Designing a nanobody against an Oscillospiraceae acetyltransferase

The target is [ribosomal protein bS18]-alanine N-acetyltransferase from an Oscillospiraceae bacterium.

Target sequence: MIEFVLMEKRHLDGLVKVEEECFNSGYAKNTFEKELENKIAVYFVAEEADEVLGYAGMWNICGSADIMNVGVLKKNRCMGIAQKLLFVIEDYCRRNNVFEINLEVRKSNIPARNLYKKLGYNEIDVRKGYYDGKEDAVIMKKILTGDEK

Starting nanobody, numbered sequentially along the chain: QVQLQESGGGLEQAGDSLRLSCAASGLTLIRAVMGWFRQAPGKEREFVAYIIWINGMTYYTNSVKGRFTISRDNAKNTVYLQMNSLKPEDTAVYYCARGPPFGYRNFSTNADYWGQGTQVTVSS

Co-folded model of the target and the binder:
């Protein structure tokens, strides 16, 4: 049974594996350790039998949240884990007075953009050349203003 | 006008210290991650350090950890990089950058504003 829990120190090795597969590195173990101490950071882990399957993290800055990462191991994709992680983040945000959630995505990543639109995110801006000076980022936002629960 | 202005670069000897400054104008920094990057001749630009503006938490690349300190002055809208125990391999153009909270994973690809850079040269 897949559980969705707050990130703890015991997850760090598994999180590094997710980062290495999904993003070609980036988040060193020390970075995740720092995020455990970061009071604006909230990370949820999808786990089963002590194995990390994926995660999603955000920062809450004065009620405006920003998605840091969403990553799911390749073997665990197509099981709705990323969508469930985003639902867990949204539920947390609504219970903690967050009024909006922001994210960015590569303009060419049509599948991710379509998923976020399905989840209620709207495309609000484009940052030209954001990815390596070569590809634009689409900025997406979901407004939460107390319209659920 | 949005602008990041670096200053403080120069020529130093190995073991010396140097402080870089980056003044931000026309930018609201409360939601920002501010960072320093460097680019040596013929190499890719690399991350050095960043600071989360709202709470002051800092992160460093391993090669500068313990030698460099990033800090901020909220009243002056300015970010600093204190560089101690300089080594010849620290020779590079140092860039100040601002990024949004998300996407800092590969900060050089996610920063939305860059300064023009300041040269730091460390002789052996």
């Amino acid at each position: 049974m897949i559980e969705f829990v707050l990130m703890e120190k015991r997850h760090l090795d598994g999180l590094v594996k997710v980062e290495e597969e999904c993003f070609n590195s980036g988040y060193a173990k020390n970075t995740f350790e720092k995020e455990l101490e970061n009071k604006i950071a909230v990370y949820f882990v999808a786990e089963e039998a002590d194995e990390v399957l994926g995660y999603a993290g955000m920062w809450n800055i004065c009620g405006s949240a920003d998605i840091m990462n969403v990553g799911v191991l390749k073997k665990n994709r197509c099981m709705g884990i990323a969508q469930k992680l985003l639902f867990v983040i949204e539920d947390y945000c609504r219970r903690n007075n967050v009024f909006e959630i922001n994210l960015e995505v590569r303009k060419s990543n049509i599948p991710a953009r379509n998923l976020y639109k399905k989840l209620g995110y709207n495309e609000i801006d484009v940052r030209k050349g954001y990815y390596d000076g070569k590809e634009d980022a689409v900025i997406m936002k979901k407004i939460l203003t107390g319209d659920e629960k | 006008q949005v602008q990041l202005q670096e200053s403080g670069g120069g020529l130093e000897q190995a073991g010396d210290s140097l402080r870089l400054s980056c003044a931000a104008s026309g930018l609201t920094l409360i939601r920002a991650v501010m960072g320093w990057f460097r680019q040596a001749p013929g190499k890719e630009r690399e991350f050095v350090a960043y600071i989360i503006w709202i709470n002051g938490m800092t992160y460093y690349t391993n090669s500068v950890k313990g030698r460099f300190t990033i800090s901020r002055d909220n009243a002056k809208n300015t970010v600093y990089l204190q560089m101690n125990s300089l080594k010849p391999e620290d020779t590079a153009v140092y860039y100040c950058a601002r990024g949004p909270p998300f996407g800092y994973r590969n900060f050089s690809t996610n920063a939305d504003y860059w300064g023009q850079g300041t040269q730091v040269t460390v002789s052996s």

All structures and outcomes described here are computed predictions, and none has been measured.

Which direction does predicted affinity move with P100D, in the binder's CDR3? Nowhere; it stays about level. The proline rests against target R127, and the aspartate forms a salt bridge with it instead. The charge pair may only repay the cost of shedding water. P100 stays.

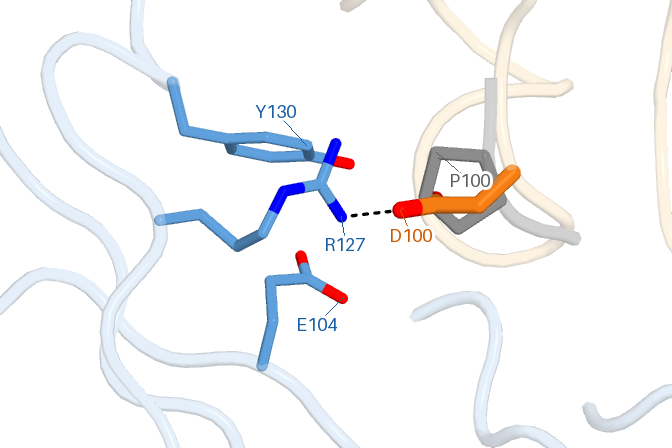
P100D, with the old side chain gray, the new one orange, and target E104, R127 and Y130 blue. Dashes in these pictures mark polar contacts in a single prediction; a bond that most other predictions lack is treated as absent in the text.

Would R31P, in CDR1, help or hurt the modelled interaction? It would hurt, and is dropped. The arginine lies against target I61, hydrogen-bonds to the side chain and backbone of S64, and forms a salt bridge with D66. Proline has neither charge nor hydrogen-bond donors and keeps no stable contact, which probably explains the decline.

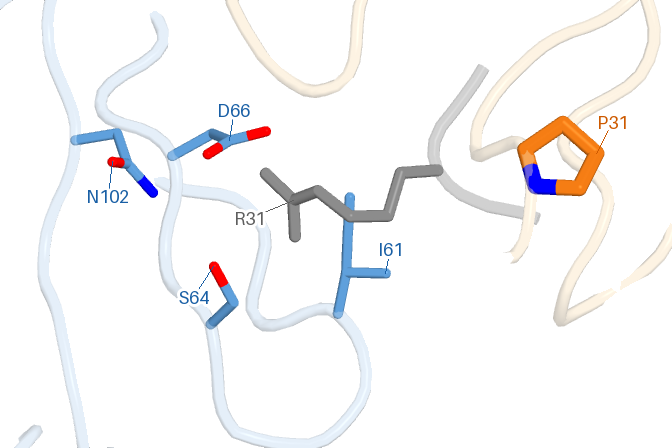
R31P beside target I61, S64, D66 and N102.

How would you describe the impact of T109M, in CDR3, on predicted binding? Negligible, most likely. Threonine and methionine both lean on target D132, and an acidic loop residue presumably offers little to a longer, greasier side chain. T109 is retained.

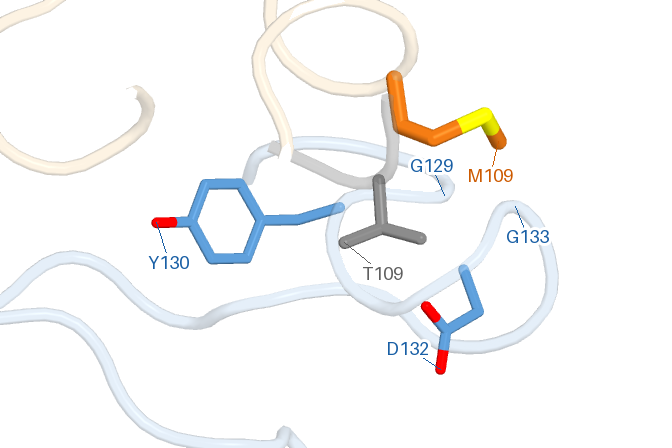
T109M near target G129, Y130, D132 and G133.

If the best design so far acquires I54G, in CDR2, where would predicted binding move? Sharply downward, so the isoleucine stays. It sits against target I40, whereas the glycine design cannot be placed reliably on the target. Lost hydrophobic contact and a looser loop are plausible causes, though there are no new contacts to check.

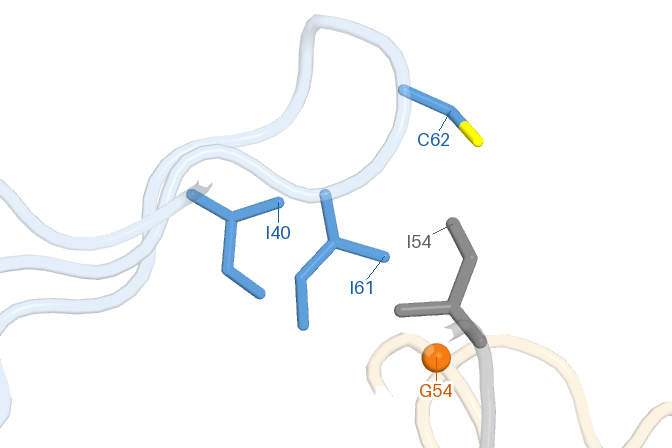
I54G with target I40, I61 and C62.

Which way does computed affinity go with G103W, in CDR3? Upward, making this the best design so far. Glycine has no lasting contact, and tryptophan only grazes target Y130. Nearby, binder Y104 gains packing against target E35, and binder R105 against target M68, while some other contacts lapse. The bulky residue may help by reshaping the loop, since its own contact explains little.

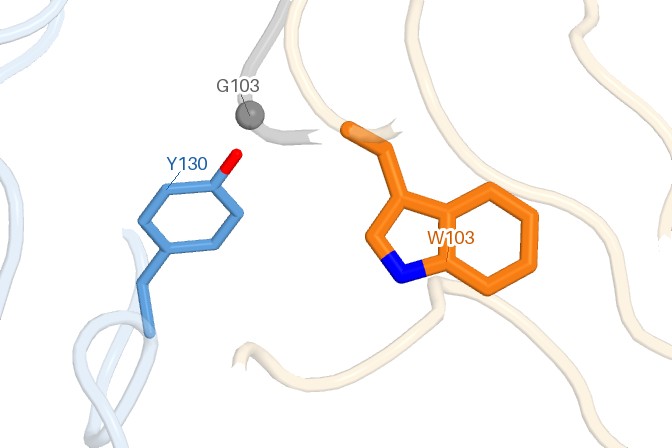
G103W near target Y130, with the old binder laid onto the new pose.

Is R31F expected to help or hurt the interaction? Hurt, and badly. Phenylalanine preserves the contact with target I61 but gives up the hydrogen bonds to S64 and the salt bridge to D66. Together with the proline result, this suggests that the site needs arginine's charged, hydrogen-bonding tip. R31 is kept.

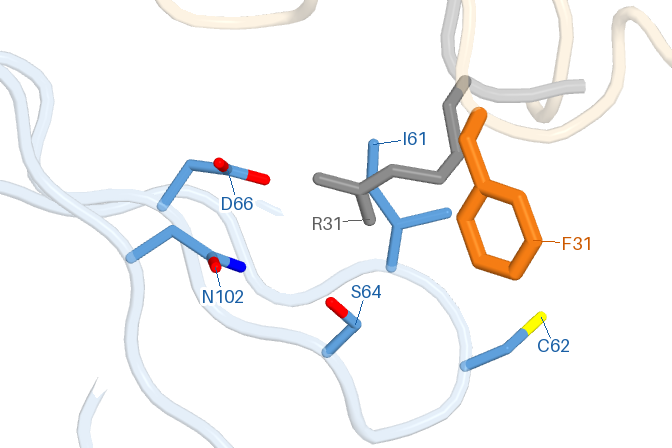
R31F among target I61, C62, S64, D66 and N102.

What impact does Y59E, in CDR2, have on predicted binding? A positive one, and it joins G103W in the best design so far. The tyrosine only skims target Y27, N30 and K34. Glutamate hydrogen-bonds to N30 and lies against K34, so an acid seems to suit this polar helix face and its lysine. Binder N106 also gains a hydrogen bond to target S25.

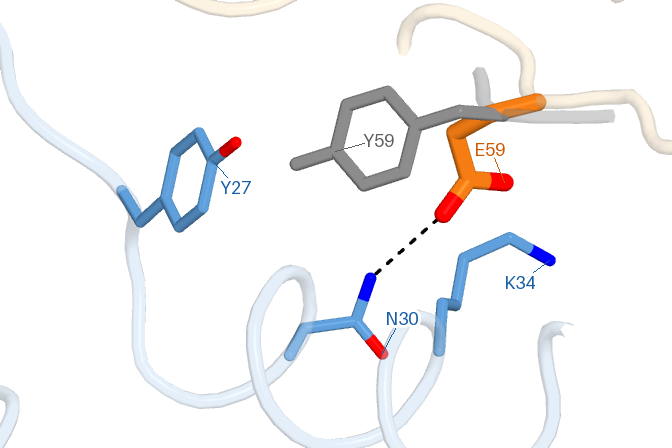
Y59E facing target Y27, N30 and K34.

Suppose the best design so far takes on Y104R, in CDR3: which way would modelled binding move? Steeply downward, and the substitution is discarded. The tyrosine nestles among target Y27, T31, E35, W59 and M68 and hydrogen-bonds to E35. Arginine forms a salt bridge with E35 and a hydrogen bond with Y27, but packs only against W59 and M68, while binder R105 loses its hold on target M68. The new polar links apparently cannot replace the ring's broad fit.

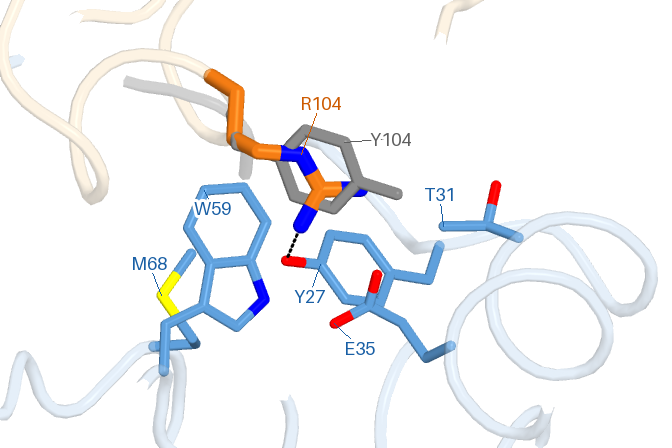
Y104R among target Y27, T31, E35, W59 and M68.

Which direction does predicted affinity take with P101S, in CDR3? Far downward, so P101 remains. The proline presses against target W59 and D66, while the serine design yields no trustworthy bound arrangement. Proline's ring may supply both a nonpolar surface and a needed backbone shape.

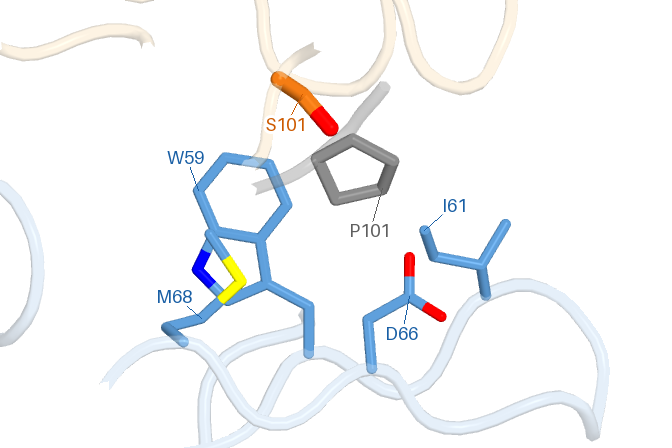
P101S beside target W59, I61, D66 and M68.

Would F102I, in CDR3, help or hurt the computed interaction? Neither, really, and it is not adopted. Phenylalanine touches target E104, R127, Y130 and I139, with a backbone hydrogen bond to Y130. Isoleucine lacks that bond and settles against target M68, E104 and Y130, apparently an even trade.

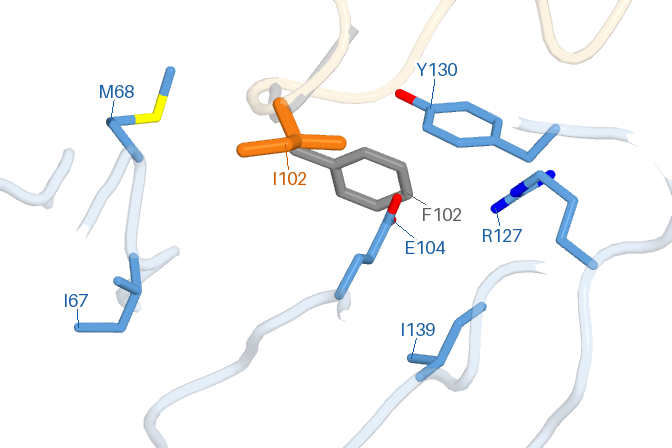
F102I with target M68, E104, R127, Y130 and I139.

How would you describe the effect of I54V on predicted binding? Probably negligible. Valine reaches target I40 and I61, just as isoleucine does in the best design so far. Set beside the glycine result, this suggests that the patch needs a hydrophobic partner but tolerates one a carbon smaller. I54 stays.

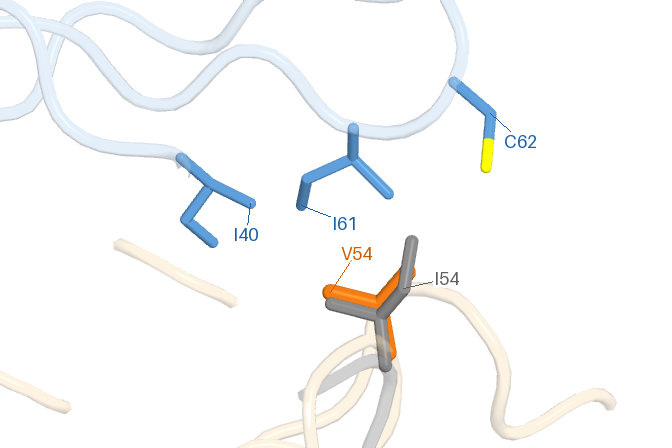
I54V next to target I40, I61 and C62.

If the best design so far acquires T58V, in CDR2, where would computed binding go? Probably nowhere, and T58 is retained. Both residues hydrogen-bond to target K34 through their backbone, which likely makes the threonine hydroxyl dispensable.

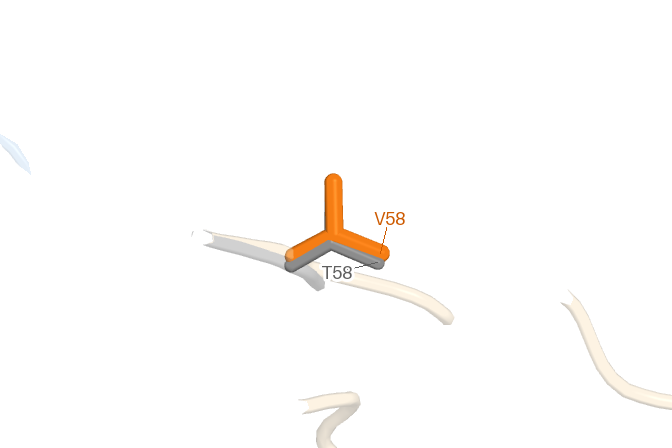
T58V, with no target residue close enough to be drawn.

Which way does modelled affinity move with I52L, in CDR2? Downward, so I52 is kept. Either side chain contacts target W59, but with leucine, binder V33 loses its contact with that tryptophan and binder M57 gains one. The hydrogen bond from binder N106 to target S25 also disappears. The altered branching may disturb a close fit around W59.

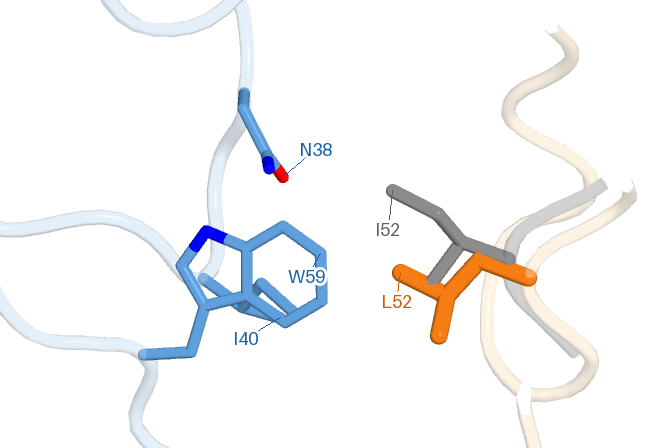
I52L near target N38, I40 and W59.

Does F102G help or hurt the predicted interaction? Neither, to speak of. Glycine gives up the ring's packing against target E104, R127, Y130 and I139 but preserves the backbone hydrogen bond to Y130. Since isoleucine is also tolerated, this side chain seems to contribute little despite its many neighbours. F102 stays in place.

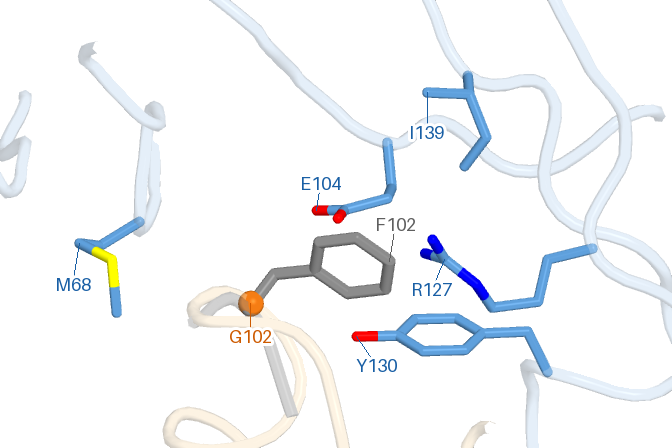
F102G with target M68, E104, R127, Y130 and I139.

What is the expected impact of P101K on binding? Strongly negative, and it is set aside. Lysine forms salt bridges with target D66 and E104 but loses proline's contact with W59. Binder R31 also loses its bond to the backbone of target S64, and binder I54 parts from target I40. As with serine, the likely problem is the missing proline ring, which added charge pairs do not offset.

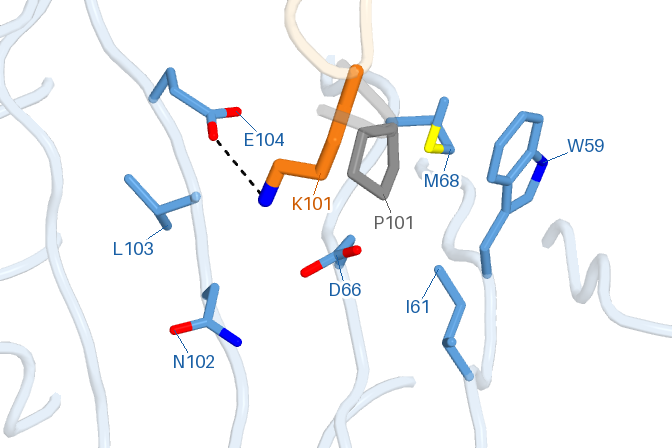
P101K among target W59, I61, D66, M68 and E104.

Were the best design so far to gain S108F, in CDR3, which way would predicted binding move? Downward, most likely, so S108 remains. Both residues merely brush target D132. Elsewhere, binder Y104 loses packing against target Y27, and binder N106 and T109 lose hydrogen bonds to target S25 and Y130, respectively. The large ring may unsettle the loop without earning a contact of its own.

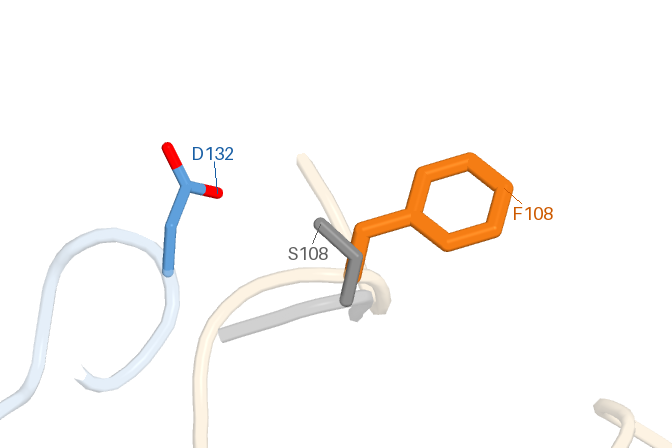
S108F beside target D132.

Which direction does computed affinity move with P100T? Upward, and it is carried forward with G103W and Y59E. Proline rests against target R127, which threonine hardly reaches. Meanwhile binder F102 shifts its packing from target R127 and Y130 toward D66, N102 and L103. The loop may settle more comfortably, but threonine's own contacts do not explain the gain.

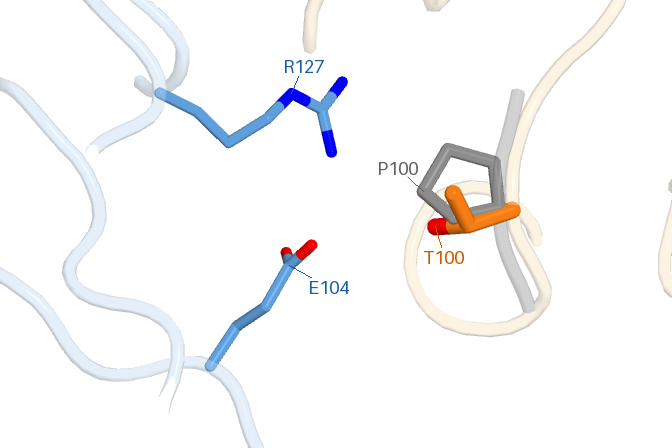
P100T near target E104 and R127.

With T100 now in the binder, would Y104R help or hurt the modelled interaction? It would hurt severely, and Y104 is kept. Arginine pairs with target E35 and touches W59, but forfeits the tyrosine's contacts with Y27, T31 and M68. Binder W103 and R105 also lose hydrogen bonds to target Y130 and M68, respectively. Again, a salt bridge seems a poor substitute for the aromatic ring.

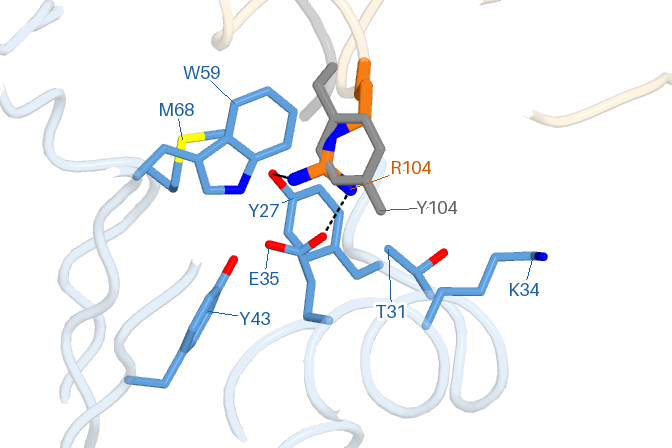
Y104R with target Y27, T31, E35, W59 and M68.

The best design overall combines Y59E, P100T and G103W. It is predicted to bind far better than the starting nanobody, with moderate confidence in the modelled interface.

Final sequence: QVQLQESGGGLEQAGDSLRLSCAASGLTLIRAVMGWFRQAPGKEREFVAYIIWINGMTEYTNSVKGRFTISRDNAKNTVYLQMNSLKPEDTAVYYCARGTPFWYRNFSTNADYWGQGTQVTVSS

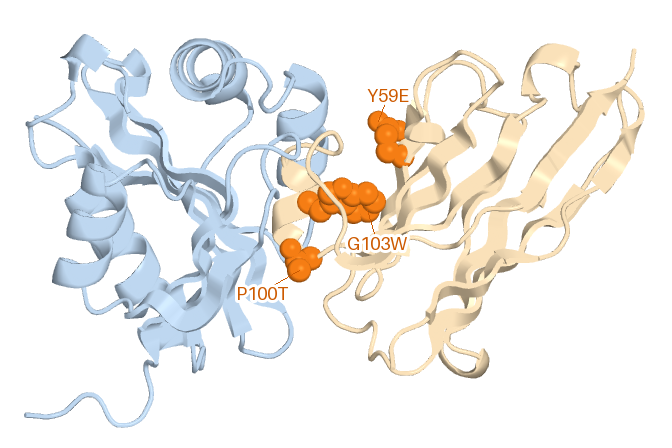
The final complex, with the target pale blue, the binder pale orange, and side chains that differ from the start as orange spheres.

The predictions favor a binder that fits closely around target W59 and its neighbours, with tyrosine at binder position 104, proline at 101 and isoleucine at 52. They also favor arginine at 31, to engage target S64 and D66, and a branched hydrophobic residue at 54, either isoleucine or valine, to cover target I40 and I61. Glutamate suits binder position 59, beside target K34. Threonine at 100 and tryptophan at 103 are preferred too, perhaps for their effect on the shape of CDR3.

Binder positions 58, 102 and 109 tolerate the substitutions tried. The predictions argue against removing the side chain at 54, replacing R31 with a nonpolar residue, using leucine at 52 or phenylalanine at 108, and giving up the ring at 101 or 104, even in exchange for a salt bridge.